The target was a bacterial cupin.

Target sequence: MAGQPIARFPIHLGRGGSAVAQPEFTGMDWYGGYDERHGEDGEGRLVSLFRFSQSWDSWEMHPAGDEVVLCLEGTITLHQEYADGSTQTVTLAAGEYAINPPATWHTADVEGEATALFITAGEGTEHRAR

Starting minibinder: RYRWRLLTPEEVERLRAVVPALADAIAEAVEAGHRIFLPRSLEPAASPDGIRYQVAIFDPEDPGDVRLYIVDVPREDAFPDR

Computed backbone of the complex, before any changes:
């Protein structure tokens, strides 16, 4: 069995300590299928990988749970607006992580290229302009 | 709350017209064969006269790279949901 590229085949971490390889990522319409397959798993987490060649053009927020952002390559500067109104800016080098608590608006600045792995409870995700 | 839909070539052409701020990015995406998405439902902009466009662009040859743009436009320029 060959290794699976995670950017192409994300992982659902589900009930009972399960890990379920997902069908090939096709872009934003993929999440609808993911929700149909796993939406009733209230404790589920999606493991994804994204590569960035520029700063994010938007903020996003995940109300359903904590998100882990693990930097794997390059440097990511994460800007967080917590639900209580406080803010934080953290610069992650490779091997470092940050946590977005529920309902934390966050965005990122990237110089050059960076790669991060995300572990996300994604139900109800929202976006807003930067 | 949001569900994303893949745009047809006709809808992409209309999007370029109604969101001129993204025209270059959309033209590059079309040239490259990238997939372009809108949410099924458009949201009000911060301005009372506006509609918020959230546009995602995805290269299936580079699955880690999804770009998200958010732009507000006047309501009279918006096109309806599908």
């Amino acid at each position: 069995m060959a290794g699976q590229p995670i950017a192409r085949f994300p992982i659902h971490l589900g009930r009972g300590g399960s890990a379920v390889a997902q069908p090939e990522f096709t872009g934003m319409d993929w999440y609808g299928g993911y929700d149909e397959r796993h939406g009733e798993d209230g404790e589920g987490r999606l493991v994804s990988l994204f590569r960035f060649s520029q700063s994010w053009d938007s903020w996003e927020m995940h109300p359903a749970g904590d998100e882990v952002v693990l930097c794997l390559e390059g440097t990511i500067t994460l800007h967080q607006e917590y639900a209580d109104g406080s803010t934080q800016t953290v610069t992650l080098a490779a091997g470092e992580y940050a946590i977005n608590p529920p309902a934390t608006w966050h965005t990122a600045d990237v110089e050059g290229e960076a790669t991060a792995l995300f572990i996300t409870a994604g139900e109800g995700t929202e976006h807003r302009a930067r | 709350r949001y569900r994303w839909r893949l745009l047809t070539p006709e809808e992409v052409e209309r999007l370029r017209a109604v969101v001129p701020a993204l025209a270059d990015a959309i033209a590059e995406a079309v040239e490259a064969g990238h997939r372009i998405f809108l949410p099924r439902s458009l949201e009000p902009a911060a301005s009372p006269d506006g509609i918020r466009y959230q546009v995602a662009i995805f290269d299936p040859e580079d699955p880690g790279d999804v770009r998200l743009y958010i732009v507000d436009v006047p309501r009279e320029d918006a096109f309806p949901d599908r």

The structures and binding effects described here, however plausible, were all computed rather than measured.

## Design 1: F37W, L42E

With F37W and L42E in the binder, binding was expected to decrease relative to the starting sequence, the first baseline. On the binder's first strand, F37 lay against target G27, M28 and D29, and the larger tryptophan covered the same patch. Loop position 42 made no lasting target contact as either residue. Binder R35 lost its salt bridge to target D29, a possible cost, although neither substitution was tested alone.

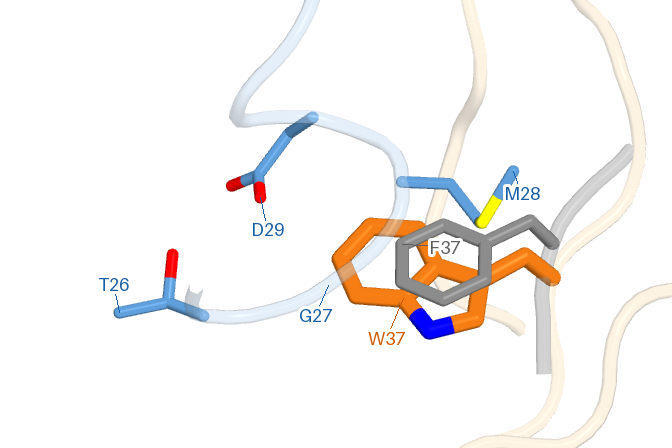
F37W beside target T26 to D29, with the old side chain in gray, the new one in orange and target residues in blue. Each close-up shows one of several predicted models, with close polar atoms joined by dashes; only those that persist from model to model count as bonds in the text.

## Design 2: F37W, I51R

The predicted consequence of F37W with I51R was weakened binding. Binder W37 again took over the phenylalanine's contacts, while position 51, on the second strand, had no stable target partner before or after. The salt bridge from binder R35 disappeared again, and binder V66 came away from target M28, so the bigger ring may have disturbed its surroundings.

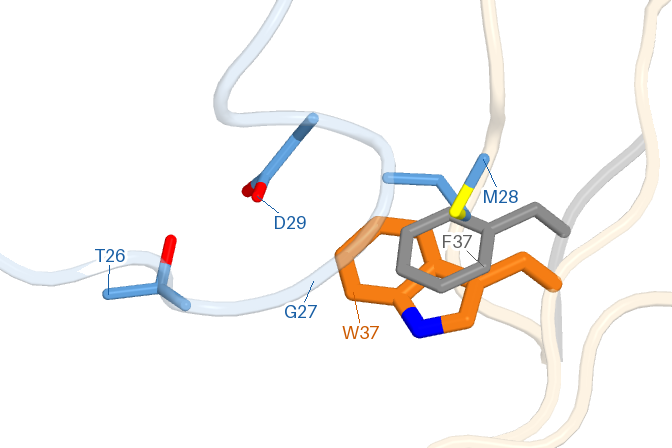
F37W near target T26, G27, M28 and D29.

## Design 3: W4F, F37W

For W4F with F37W, the computed binding verdict was unfavorable. Binder loop residue W4 rested on target M28, a flexible, nonpolar side chain well suited to aromatic partners, and phenylalanine kept that contact. W37 held its usual patch, but binder R35 and V66 again lost target D29 and M28, respectively.

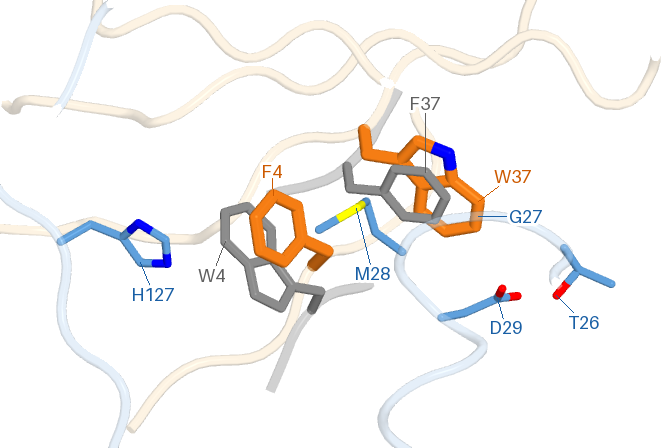
W4F and F37W with target T26 to D29 and H127.

## Design 4: G64Y, Y69S, I70M

Once G64Y, Y69S and I70M were introduced, binding was expected to fall below the baseline. Binder loop residue G64 had shared a backbone hydrogen bond with target R51. On the third strand, Y69 had grazed target Q54 and D57, and I70 had sat against target S58 and A129. The variant could not be placed reliably on the target, so crowding by tyrosine at the former glycine was only one possible explanation.

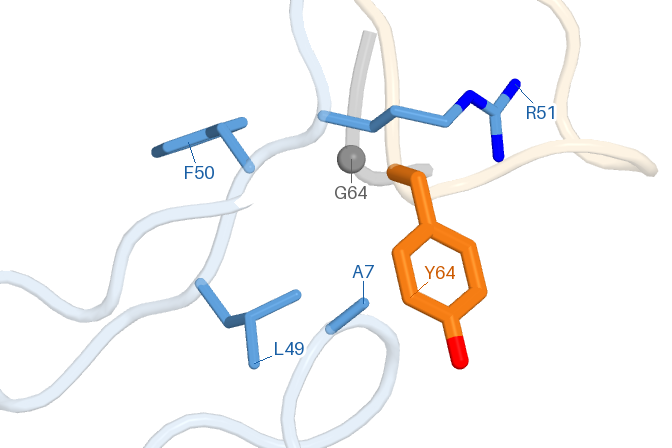
G64Y beside target A7, L49, F50 and R51.

## Design 5: W4L, F37W, L68F

The modelled consequence of W4L, F37W and L68F was greatly weakened binding. Leucine removed an aromatic partner of target M28, while tryptophan enlarged another. Phenylalanine added bulk on the binder's third strand, where L68 had only brushed target D57. No dependable bound arrangement emerged, leaving the cause unresolved.

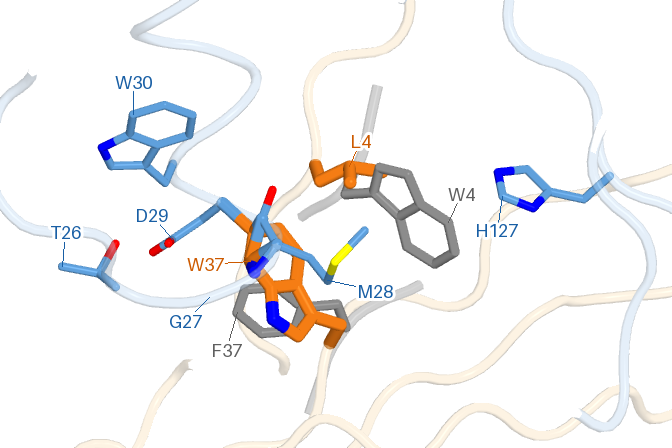
W4L and F37W with target T26 to W30 and H127.

## Design 6: F37W, P39K

For F37W with P39K, the predicted binding verdict was favorable, and both entered the baseline. Binder W37 covered target G27 to D29, and first-strand position 39 had no lasting target contact as proline or lysine. Elsewhere, binder E43 settled against target R128, and binder Y69 gained a hydrogen bond to target Q54.

Binder R35 lost both its salt bridge and its hydrogen bond to the backbone of target T26, so losing that bridge could not by itself explain the earlier setbacks. Since F37W had fared poorly with other partners, P39K plausibly made the difference. Proline lacks a backbone NH and often distorts strands, so replacing it may have let the sheet sit better.

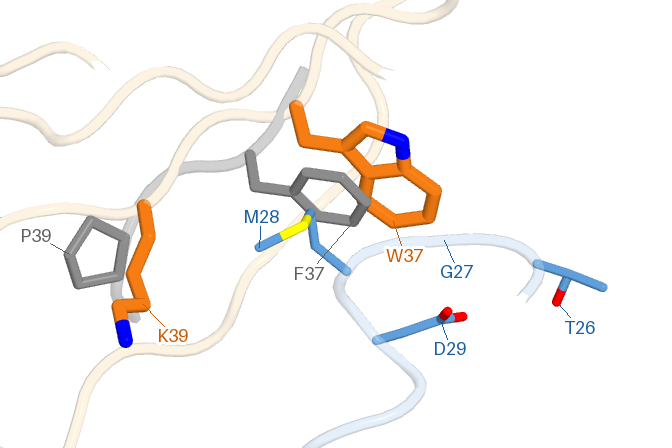
F37W and P39K, shown with target T26 to D29.

## Design 7: F58G, R67V

With F58G and R67V, binding was expected to drop far below the new baseline. F58, on the binder's second strand, had covered target F25, T26 and G27, whereas third-strand R67 had only skimmed target Q54. The variant's placement was uncertain, but stripping the ring from that target loop seemed the likelier cause, especially as glycine also tends to destabilize strands.

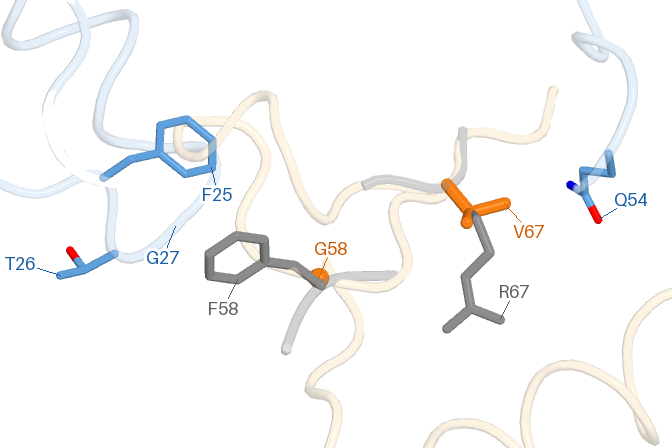
F58G and R67V laid onto the earlier pose, with target F25 to G27 and Q54.

## Design 8: F58Y, R67H

The predicted result of F58Y with R67H was weaker binding. Binder Y58 retained the phenylalanine's contacts, and H67 lightly touched target S53 and Q54. Binder W37 added contact with target T26 and a hydrogen bond to target D29, and the backbone of binder P63 bonded to target R51. However, binder Y69 lost its bond to target Q54. That loss, or the cost of burying a hydroxyl, may have outweighed the gains.

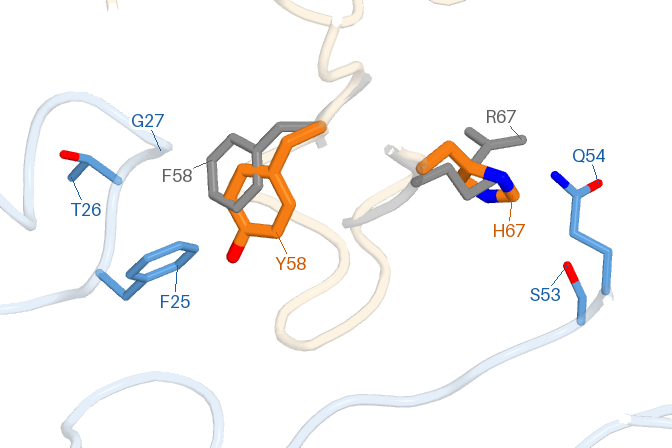
F58Y and R67H near target F25 to G27, S53 and Q54.

## Design 9: E43S, Y69N

On E43S with Y69N, the computed binding verdict was strongly unfavorable. Binder loop residue E43 had leaned on target R128 and hydrogen-bonded to the backbone of target A129; serine did neither. Binder N69 still met target D57 but lacked tyrosine's bond to target Q54. Binder I70 also lost its backbone bond to target D57, although L68 picked up target H127. Both replacements were polar, but probably too short to reach the old partners.

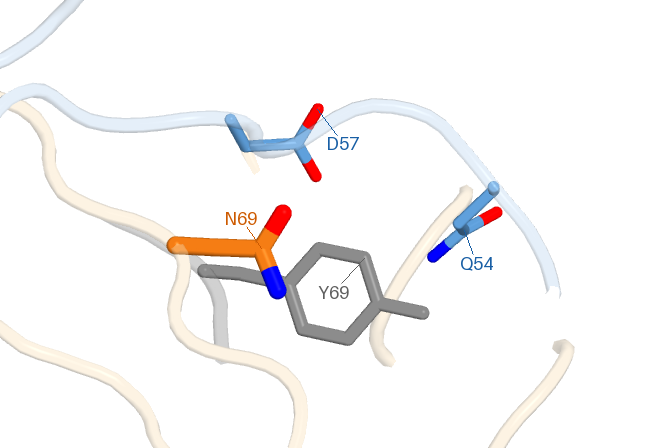
Y69N beside target Q54 and D57.

## Design 10: G64V, L68Y

Once G64V and L68Y were made, binding was expected to decrease from the baseline. Binder V64 kept the backbone bond to target R51 and nestled against target A7, L49, F50 and R51, while Y68 firmed up a marginal contact with target M28. Binder P63 lost target A7. The added packing did not explain the decline, though a branched residue might have strained the loop.

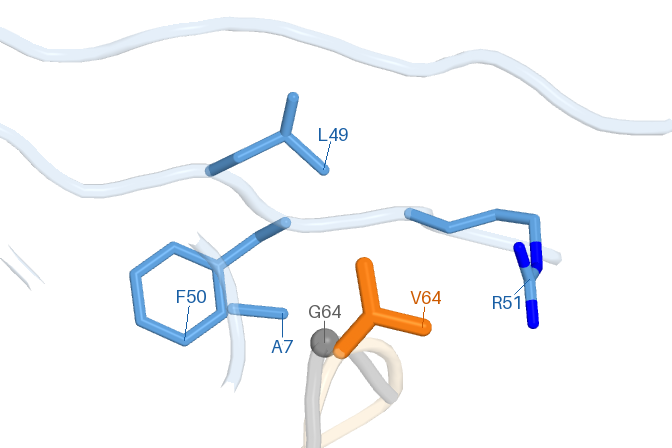
G64V among target A7, L49, F50 and R51.

## Design 11: P63D, G64I, D65W

The modelled consequence of P63D, G64I and D65W was much weaker binding. Binder loop residue P63 had rested on target A7 and R8. Aspartate instead formed a salt bridge with target R51, while binder D62 lost its own. I64 gave up the backbone bond to that arginine, and W65, on the binder's third strand, spread over target R51, F52 and S53. The loop appeared to have shifted, with the new aromatic contact a poor exchange.

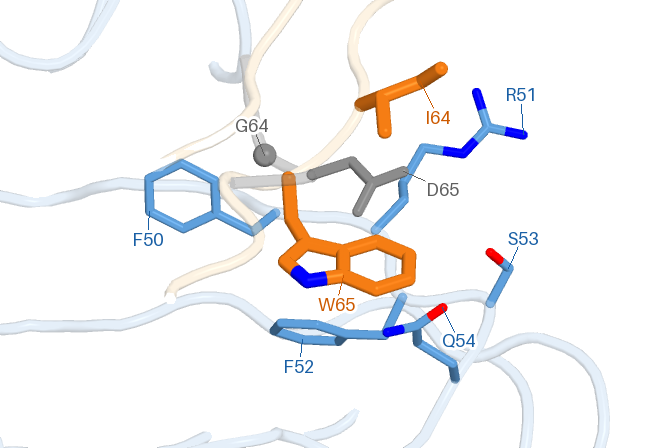
G64I and D65W near target F50 to Q54, with the old binder laid onto the new pose.

## Design 12: W4I, G64A, D65K

For W4I, G64A and D65K, the predicted binding verdict was unfavorable. Binder I4 still met target M28, A64 kept its backbone bond and added target F50, and K65, like the aspartate, hardly reached target R51. Binder R52 gained target A129, and V66 gained target R51 and F52. Against that, binder Y69 lost its bond to target Q54 and I70 left target R128, suggesting a poorer fit further along the third strand.

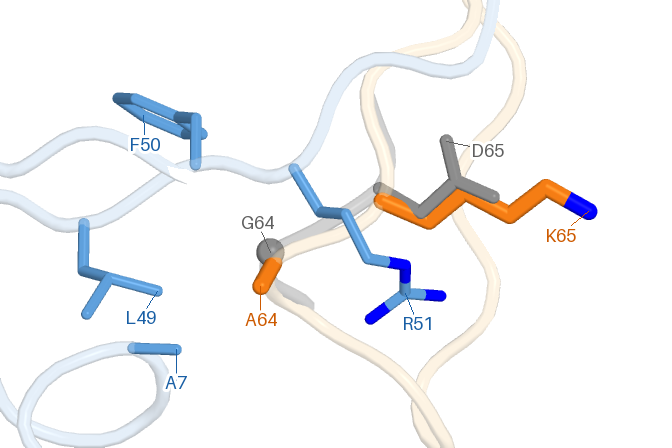
G64A and D65K with target A7 and L49 to R51.

## Design 13: D65M, I70T

With D65M and I70T, binding was expected to decline. Binder M65 gained packing against target R51 and F52. Binder I70 had touched target S58, R128 and A129, with a backbone bond to target D57. Threonine stayed against target R128 and A129 but bonded to target S58 instead of D57. Binder Q54 also lost its hydrogen bond to target H127. The new polar contacts may not have repaid the cost of shedding water.

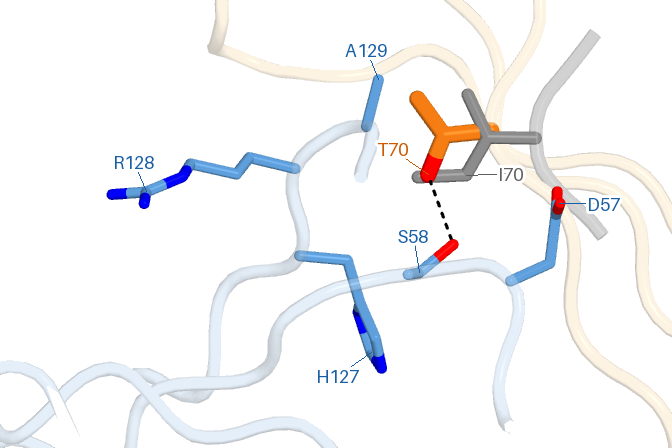
I70T beside target D57, S58 and H127 to A129.

## Design 14: R1N, I70T

The computed effect of R1N with I70T was weakened binding. At the binder's N terminus, neutral asparagine gave up arginine's salt bridge to target helix residue D35. Binder T70 again bonded to target S58 without the backbone bond to target D57, while L68 gained target H127. Two setbacks with threonine suggested that isoleucine suited this site better, though neither isolated it.

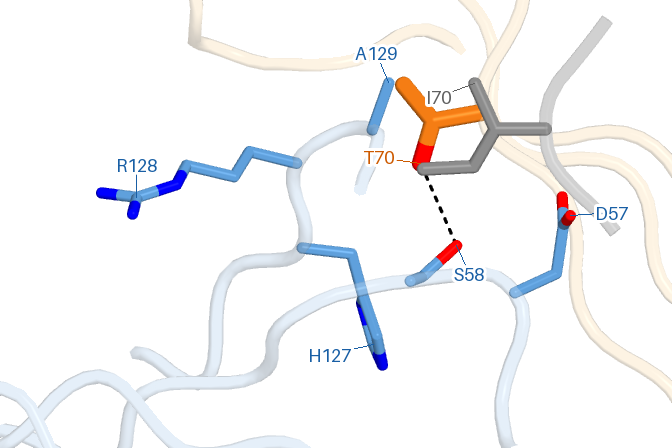
I70T with target D57, S58, H127, R128 and A129.

## Design 15: E43R, I70D

For E43R with I70D, the predicted binding verdict was sharply unfavorable. Both original binder residues had contacted target R128 and A129, and the variant had no trustworthy placement. Putting a positive charge near the target's arginine and replacing a packed hydrocarbon with a carboxylate were both plausible penalties.

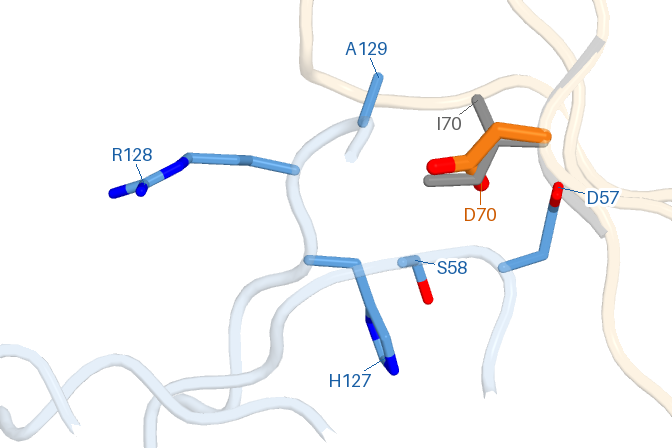
I70D laid onto the earlier pose, beside target D57, S58 and H127 to A129.

## Design 16: W37R, F58S, P63E

Once W37R, F58S and P63E were combined, binding was expected to fall steeply. The binder's W37 and F58 had together covered target F25 through D29, and P63 had met target A7 and R8. No convincing complex was obtained, perhaps because so much nonpolar surface had become polar or charged at once.

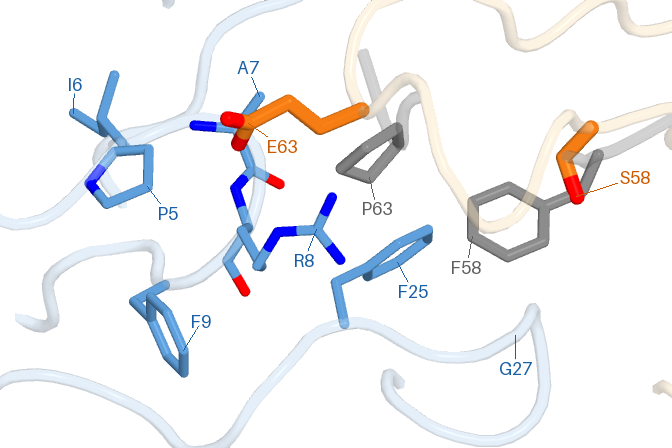
F58S and P63E laid onto the earlier pose, with target P5 to F9, F25 and G27.

## Design 17: R35Q, L68M

The predicted consequence of R35Q with L68M was strengthened binding, and both were carried forward. Binder R35 no longer had a stable target partner, and glutamine just brushed target T26 and G27. Binder M68, like leucine, only grazed target M28 and D57. These contacts did not explain the gain; removing an unpaired charge or adding a more adaptable side chain might have helped.

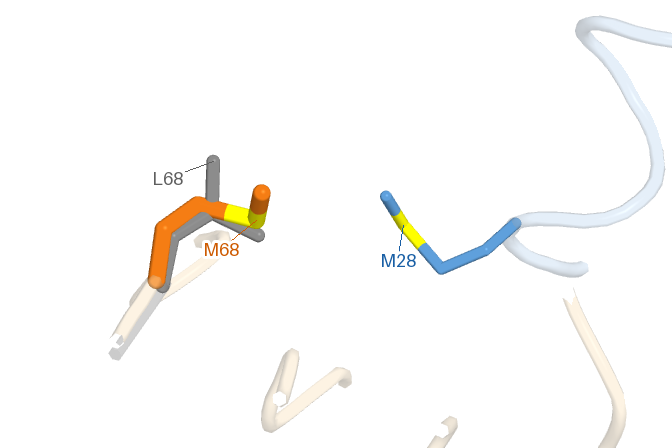
L68M beside target M28.

## Design 18: L38I, L42E, G50A

For L38I, L42E and G50A, the computed binding verdict was neutral, and the baseline stayed unchanged. These binder positions lay on the first strand, a loop and the second strand, respectively. None engaged the target consistently before or after, which fitted the roughly level result.

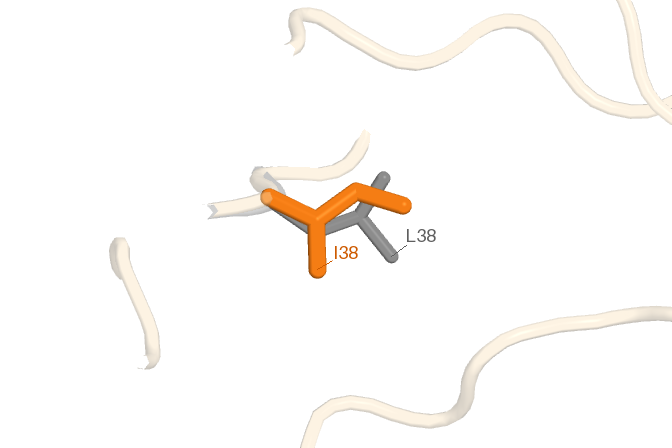
L38I, with no target residue close enough to be drawn.

## Design 19: L38I, G50A, G64S

With L38I, G50A and G64S, binding was expected to increase over the baseline, and all three were kept. Binder I38 and A50 still had no lasting target contact. S64 preserved the backbone bond to target R51 and added packing against target L49 and F50, while binder P60 lost a backbone bond to target R8.

Comparison with design 18 pointed toward G64S, although that design also carried L42E. Serine may have filled a little space without displacing the loop. Size could not be the whole story, since alanine had appeared in a poorer design, albeit with other substitutions.

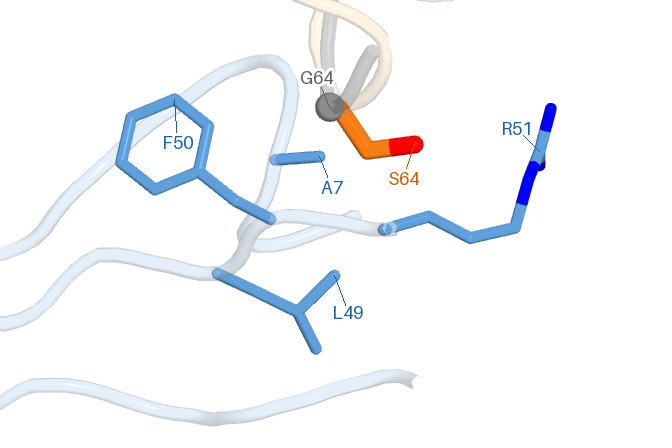
G64S beside target A7, L49, F50 and R51.

## What the predictions favored

Design 19 was the best overall, with far better predicted binding than the start. It carried R35Q, F37W, L38I, P39K, G50A, G64S and L68M.

Final sequence: RYRWRLLTPEEVERLRAVVPALADAIAEAVEAGHQIWIKRSLEPAASPDAIRYQVAIFDPEDPSDVRMYIVDVPREDAFPDR

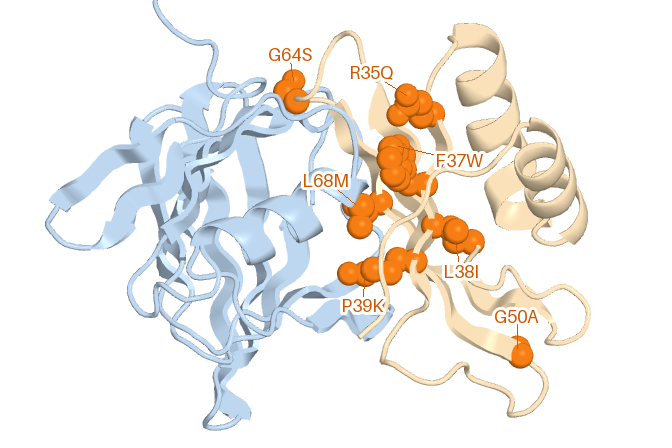
The final complex, with the target in pale blue, the binder in pale orange and side chains that differ from the start as orange spheres.

The predictions favored a nonpolar, largely aromatic cover for target F25 to D29, supplied by binder W4, W37 and F58 with the smaller A56 and V66. Next to it, they favored a binder loop with acidic D62 paired to target R51, P63 against target A7, R8 and F25, and a compact S64 keeping its backbone bond to target R51.

Around the target's C terminus and its Q54 to S58 stretch, the preferred binder combined hydrophobic I70 with polar side chains long enough to reach their partners: E43 to the backbone of target A129, binder Q54 to target H127, and Y69 to target Q54. The basic binder residues R1 and R3 paired with target D35 and E36.

Because substitutions came in groups, the warnings were tentative. The predictions disfavored removing the rings at binder positions 37 and 58, shortening 43 and 69, making 70 polar, or putting an acid at 63 or bulk at 64. Extra contacts were repeatedly insufficient when established ones were lost, so the results favored keeping this framework and refining it with modest changes, including at strand positions away from the target.